Student: The target is a K Homology domain-containing protein from the TACK group.

Target sequence: MSEKNVSGRLPVPFDQSKIGLLIGKDGTNKARLEEAFNVKIEVKPEEGIVYVEPREGATLYNVYVAEKALKALSIGFSIDDVLLLKDDVYDLEIIDLGEVAKNREDLLRIKARVIGTGGRFKKALEDMTGAKIAVGEKQIGIIGDFEQNKLIKDALTRLIAGQSHQAVMKFLERYSFELKRRRMELWERIQGM

Starting minibinder: MSEEELKEEIRRRIRPYERFLKRMAEKVVEEAAREKGKPPLSEEKRKDIQELALKVLSKVMESYLRNGEWNEEFVRELRKALEKVYRFLVKFL

This is the structural model for those sequences.
């Protein structure tokens, strides 16, 4: 008789199409994740589940953050972007398109607007804010610090509500300009010493 | 605000939630015992659960205190963070 779940071990449903990315060449990506988050990761590809448990000396918080990292990977972030989450300054925000889209057609329309022609709008959002964005099947993921994530969530909310790309870019440019002004003012004060 | 002053302010603002966090830990323990037929959790594991919840709450509070926002959005984000911790703990245990 086998246990379905061993105590102290977190089951994480995982996109089977992304298992190769999780493991990486010669297991290197899995090893990087385990080291970064101080966890042990066991992949059960036939079950579509990944198990996470703490390494010696790790806490529940390590497993909690590791689950977040696995969710990010499953959405479509690169391994390098996912590894940002080892630093508590960065966090993953998820927009569930199933909760905001009216139907399948609307979901596809929202995804297309976020990506933009040739991926240009998504890249513009990333360049303007510094955040990382991934567009998954039914989710949009955002990895950034507190301000970056809030700004992207606000921008995407406007876009989903029907504002034009131009209006959203104007919103982002206004915030970007204000941040640059504050940095320039601080720099001028230092230089005047 | 210095880092030490920020940590002290976070401790002060978390204190009202301590009773709620203890009740959440008890509810998680009860659910695990009923749903999975496992023995009651040790006092050490219950403490670990409370520490996780406190750490997650402190992170949210720090973010909002550093940015000078203490509003209705902050309260909603605290509630979301607690629900995420609760769902994590139910799966983990």

Tutor: All structures and binding effects here are computed estimates, and none has been tested by experiment.

Student: With the starting design as the template, what follows from changing tyrosine 64 to glutamate and glutamate 69 to glycine?

Tutor: Predicted affinity is lower. Binder Tyr64 rests against target Phe146, which glutamate only grazes, and Gly69 gives up a salt bridge to target Lys150. New contacts elsewhere, including binder Lys84 pairing with target Glu93, apparently fail to compensate.

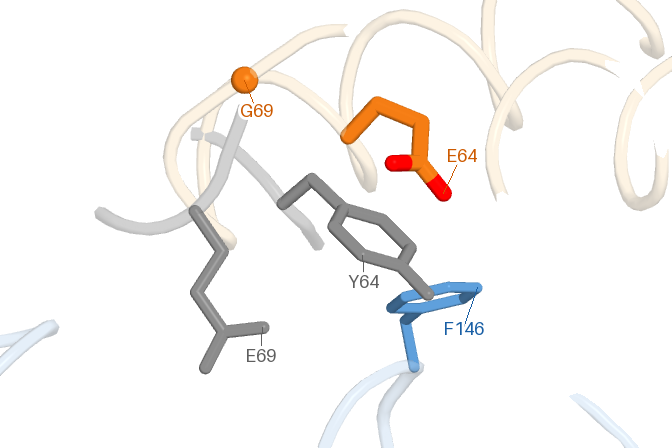
Tyrosine 64 to glutamate and glutamate 69 to glycine near target Phe146, with old side chains gray, new ones orange and target residues blue. These views use one predicted model apiece and draw its polar contacts as dashes; a bond that most other predictions lack is treated as absent in the text.

Student: What about tyrosine 64 to arginine with phenylalanine 88 to leucine?

Tutor: This mutant has much lower predicted affinity and no reliable placement on the target. In the template's third helix, Phe88 lies against target Leu10, Val63 and Tyr64. Shrinking it while putting a charge beside target Phe146 may weaken two hydrophobic patches at once.

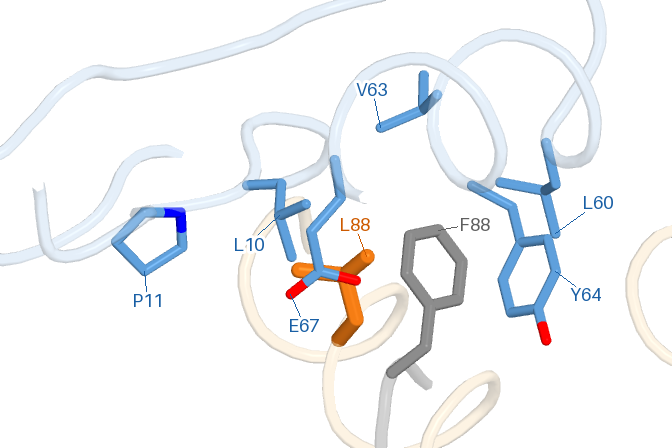
Phenylalanine 88 to leucine, overlaid on the template's pose near target Leu10, Val63 and Tyr64.

Student: And valine 56 to leucine with phenylalanine 92 to threonine?

Tutor: Predicted affinity falls sharply. Binder Leu56 keeps valine's contacts with target Tyr61 and Tyr64. However, binder Phe92 covers target Gly8, Arg9, Leu10, Leu60 and Val63, whereas the small, polar threonine just brushes Ser7 and Leu10. That lost coverage is the likelier cause.

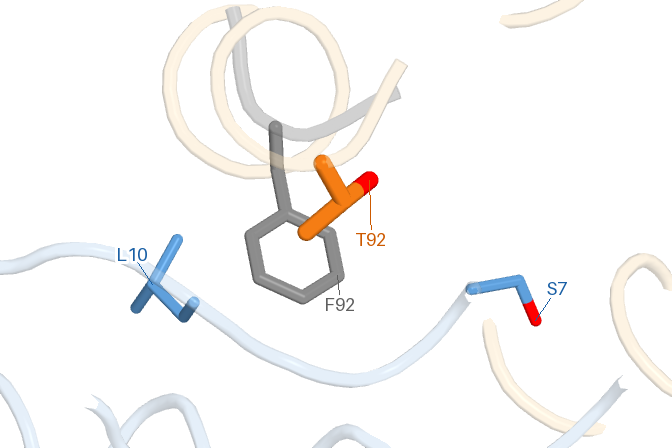
Phenylalanine 92 to threonine beside target Ser7 and Leu10.

Student: How does serine 63 to leucine fare alongside lysine 84 to leucine?

Tutor: Predicted affinity is far lower, and the binding position becomes uncertain. Binder Ser63 touches target Phe146, while binder Lys84 hardly reaches target Tyr64. Leucine might seem suited to aromatic neighbors, so these contacts don't explain the drop.

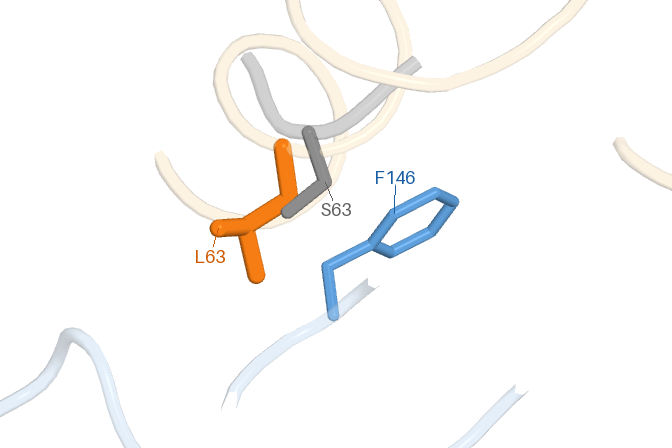
Serine 63 to leucine, overlaid on the template's pose beside target Phe146.

Student: Suppose we change leucine 52 to phenylalanine and phenylalanine 92 to glutamate.

Tutor: The mutant's predicted affinity is much lower, with no dependable bound arrangement. Leu52, in the binder's second helix, sits against target Leu60, Tyr61 and Tyr64. Glu92 would bring charge to target Leu10 and Val63 in place of a hydrophobic ring, a plausible cost, though the edits aren't separated here.

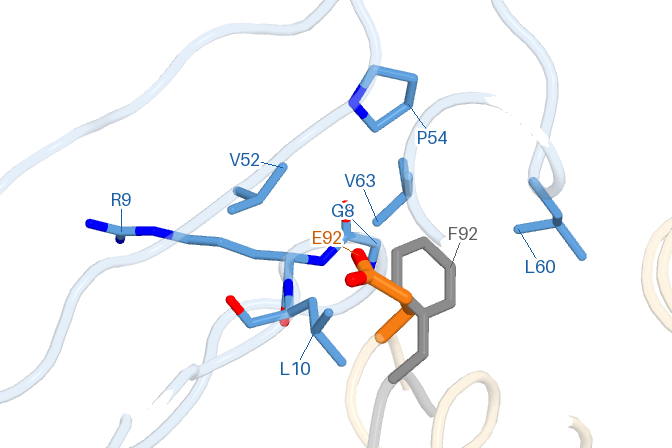
Phenylalanine 92 to glutamate, overlaid on the template's pose near target Leu10, Leu60 and Val63.

Student: What does lysine 55 to methionine do alone?

Tutor: It lowers predicted affinity greatly, leaving the pose unresolved. Binder Lys55 lies along target Tyr61. Methionine offers a similarly long chain without the charge, so the positive charge may matter, perhaps through attraction to the nearby target Asp88.

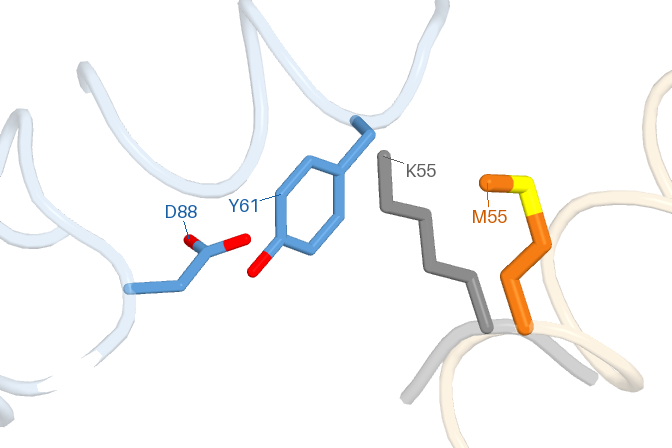
Lysine 55 to methionine, overlaid on the template's pose near target Tyr61 and Asp88.

Student: And lysine 55 to methionine together with glutamate 69 to arginine?

Tutor: Again predicted affinity is far below the template's, without a trustworthy pose. Arginine in this binder loop would replace attraction to target Lys150 with repulsion, but Met55 alone already causes a large drop, so arginine's share is unknown.

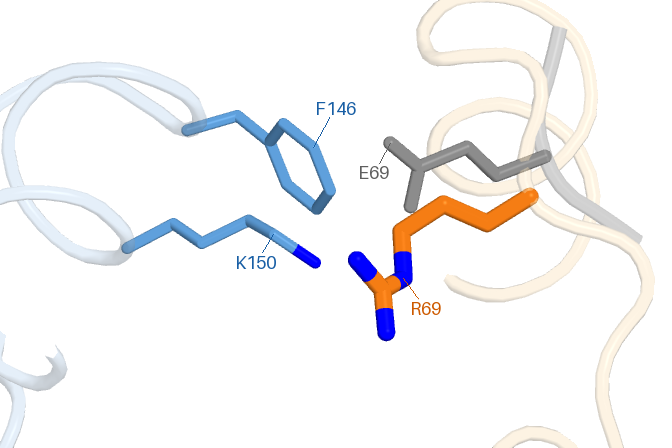
Glutamate 69 to arginine, overlaid on the template's pose near target Phe146 and Lys150.

Student: What happens with leucine 89 to tyrosine and lysine 91 to leucine?

Tutor: Predicted affinity drops steeply, and no convincing complex emerges. Binder Lys91 forms a salt bridge with target Glu67 that leucine cannot make. Binder Leu89 only skims target Leu60, and a bulkier tyrosine might fit poorly. Either edit could be responsible.

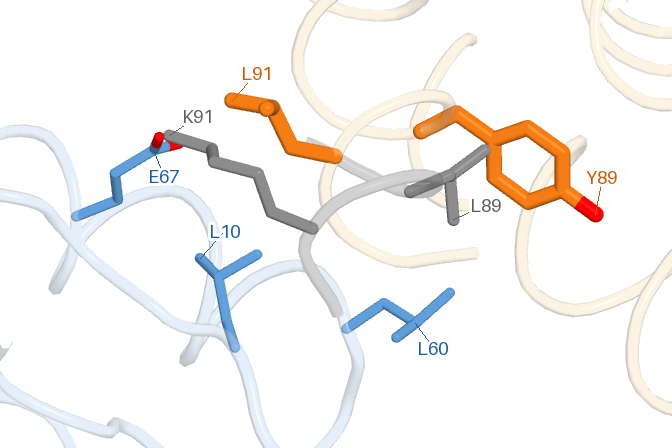
Leucine 89 to tyrosine and lysine 91 to leucine near target Leu10, Leu60 and Glu67.

Student: How about lysine 36 to isoleucine with serine 63 to glutamine?

Tutor: Predicted affinity is essentially unchanged, so the template stays. Position 36, in the binder's first helix, makes no lasting target contact with either side chain. Gln63 meets target Phe146 as serine does, suggesting room for a longer polar residue.

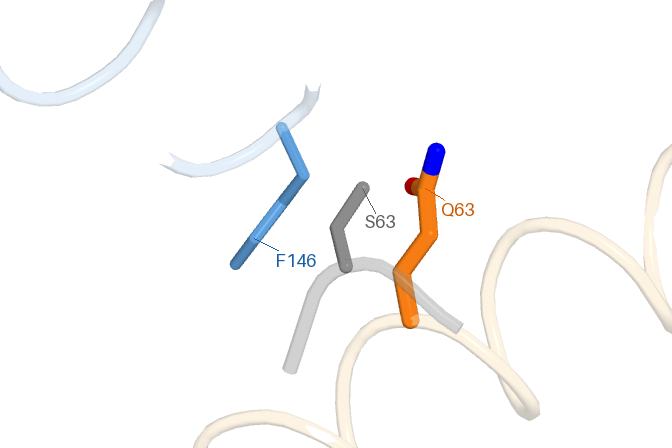
Serine 63 to glutamine beside target Phe146.

Student: What comes of lysine 55 to arginine and phenylalanine 88 to tryptophan?

Tutor: The pair gives lower predicted affinity. Binder Arg55 stays on target Tyr61 and adds a salt bridge to Asp88, while binder Trp88 keeps phenylalanine's partners and hydrogen bonds to target Glu67. Meanwhile, binder Asn67 loses target Phe146 and binder Phe92 loses target Arg9. The larger residues may shift the fit enough to outweigh their new bonds.

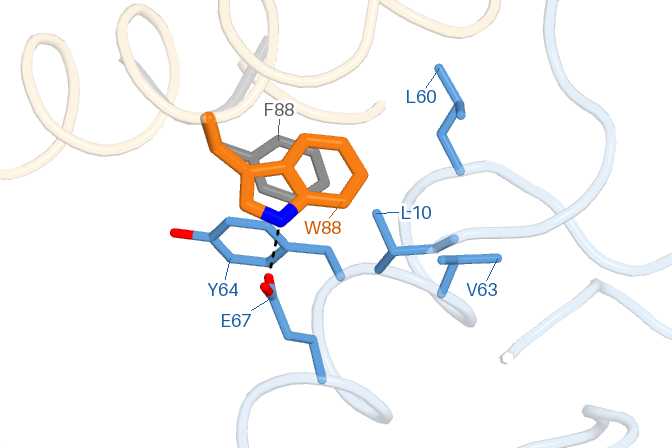
Phenylalanine 88 to tryptophan among target Leu10, Val63, Tyr64 and Glu67.

Student: And leucine 52 to phenylalanine with phenylalanine 88 to leucine?

Tutor: Much lower predicted affinity results, and the binder cannot be placed with confidence. Both original residues touch target Tyr64, and moving the ring between them apparently doesn't preserve the fit. Both mutants with Leu88 lose the pose, which casts suspicion on that edit without isolating it.

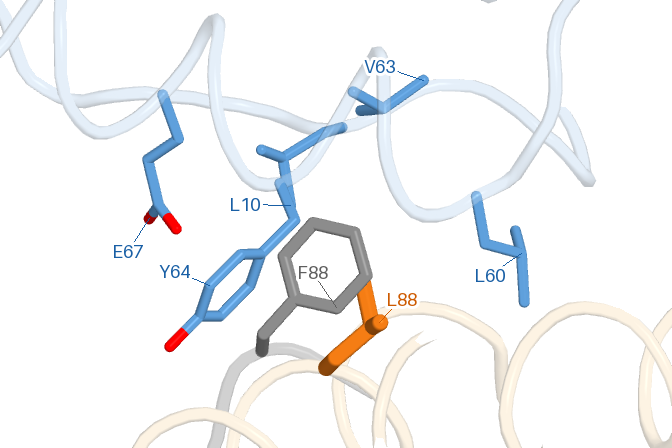
Phenylalanine 88 to leucine, overlaid on the template's pose near target Leu60, Val63 and Tyr64.

Student: What about valine 85 to phenylalanine with phenylalanine 88 to tryptophan?

Tutor: Predicted affinity is far lower, with no settled binding mode. Binder Val85 and Phe88 sit about a helical turn apart, both against target Tyr64. Enlarging them together may overcrowd that spot.

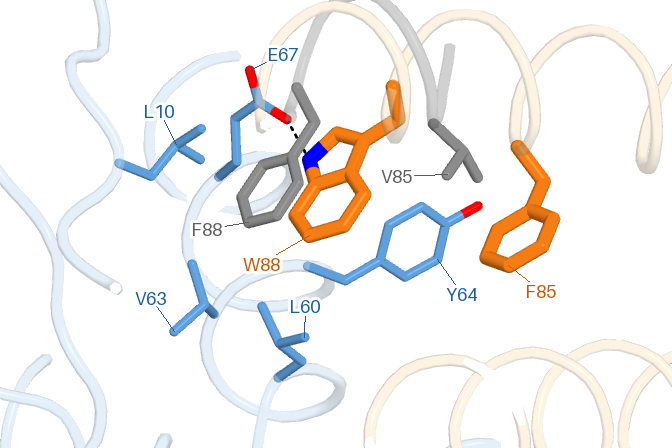
Valine 85 to phenylalanine and phenylalanine 88 to tryptophan near target Val63 and Tyr64.

Student: What does phenylalanine 92 to tryptophan do?

Tutor: Predicted affinity is higher, and this mutant becomes the template. Binder Trp92 retains all of phenylalanine's partners and also reaches target Val6, Ser7 and Pro54, although binder Asp48 lets go of target Leu60. The broader ring seems to cover this surface more fully, consistent with the losses in the threonine and glutamate mutants.

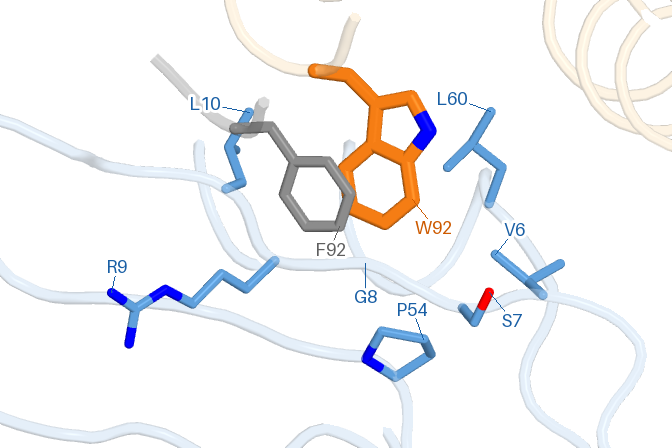
Phenylalanine 92 to tryptophan beside target Val6 through Leu10, Pro54 and Leu60.

Student: On that template, what about serine 63 to asparagine and asparagine 67 to tyrosine?

Tutor: Together they raise predicted affinity, and both are carried forward. Binder Asn63 maintains the contact with target Phe146. Binder Asn67, which in this template only grazes target Glu147, gives way to a tyrosine lying against Phe146. Contact between the rings could explain the gain, but neither edit is tested alone.

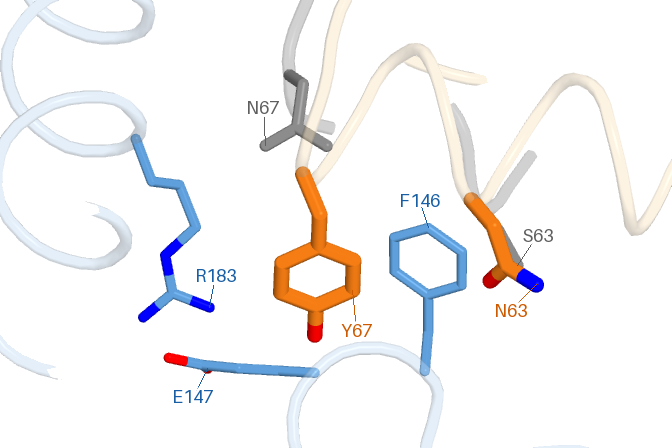
Serine 63 to asparagine and asparagine 67 to tyrosine near target Phe146, Glu147 and Arg183.

Student: And leucine 52 to phenylalanine by itself?

Tutor: Predicted affinity stays about level, so the template keeps leucine. Binder Phe52 touches the same target Leu60, Tyr61 and Tyr64. This suggests that its earlier partners, Glu92 and Leu88, drive those drops, though the template has since changed.

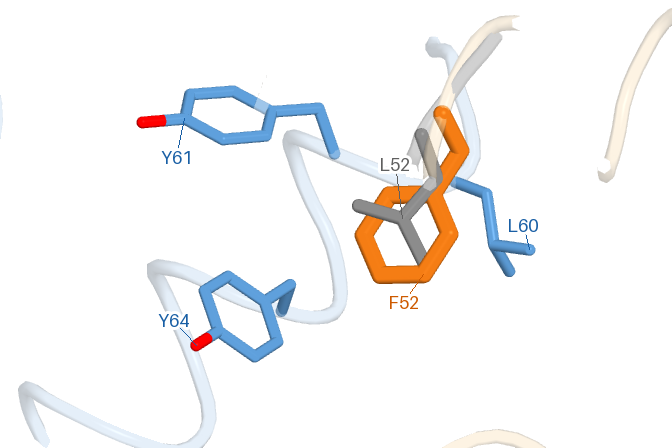
Leucine 52 to phenylalanine beside target Leu60, Tyr61 and Tyr64.

Student: Which design comes out best?

Tutor: The one combining Asn63, Tyr67 and Trp92, which has a confidently modeled interface and higher predicted affinity than the start.

Its sequence: MSEEELKEEIRRRIRPYERFLKRMAEKVVEEAAREKGKPPLSEEKRKDIQELALKVLSKVMENYLRYGEWNEEFVRELRKALEKVYRFLVKWL

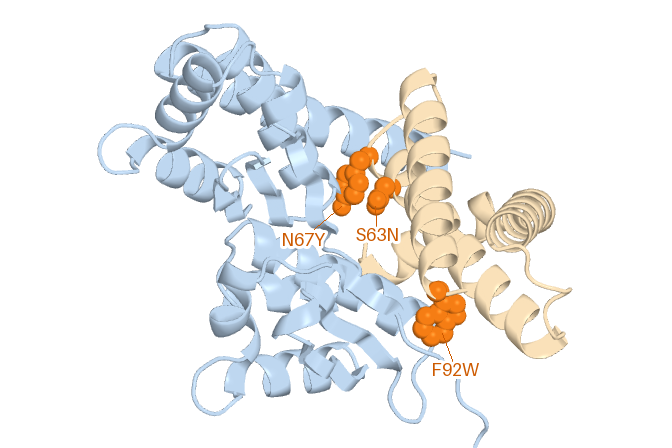
The final complex, with the target pale blue, the binder pale orange and side chains that differ from the start as orange spheres.

Student: So what does this target want from a binder?

Tutor: The predictions favor hydrophobic coverage around target Leu10, Leu60, Tyr61, Val63 and Tyr64. On the binder, that means tryptophan at 92, phenylalanine at 88, leucine or phenylalanine at 52, and valine at 56. Around target Phe146, they favor tyrosines at binder positions 64 and 67 with a polar residue at 63.

They also favor keeping binder Lys55 against target Tyr61, and the salt bridges from binder Lys91 to target Glu67 and binder Glu73 to target Lys150. They argue against methionine at 55 and, less firmly because the edits come in pairs, against small polar or acidic residues at 92, charge at 64, resizing Phe88 and added bulk at 85.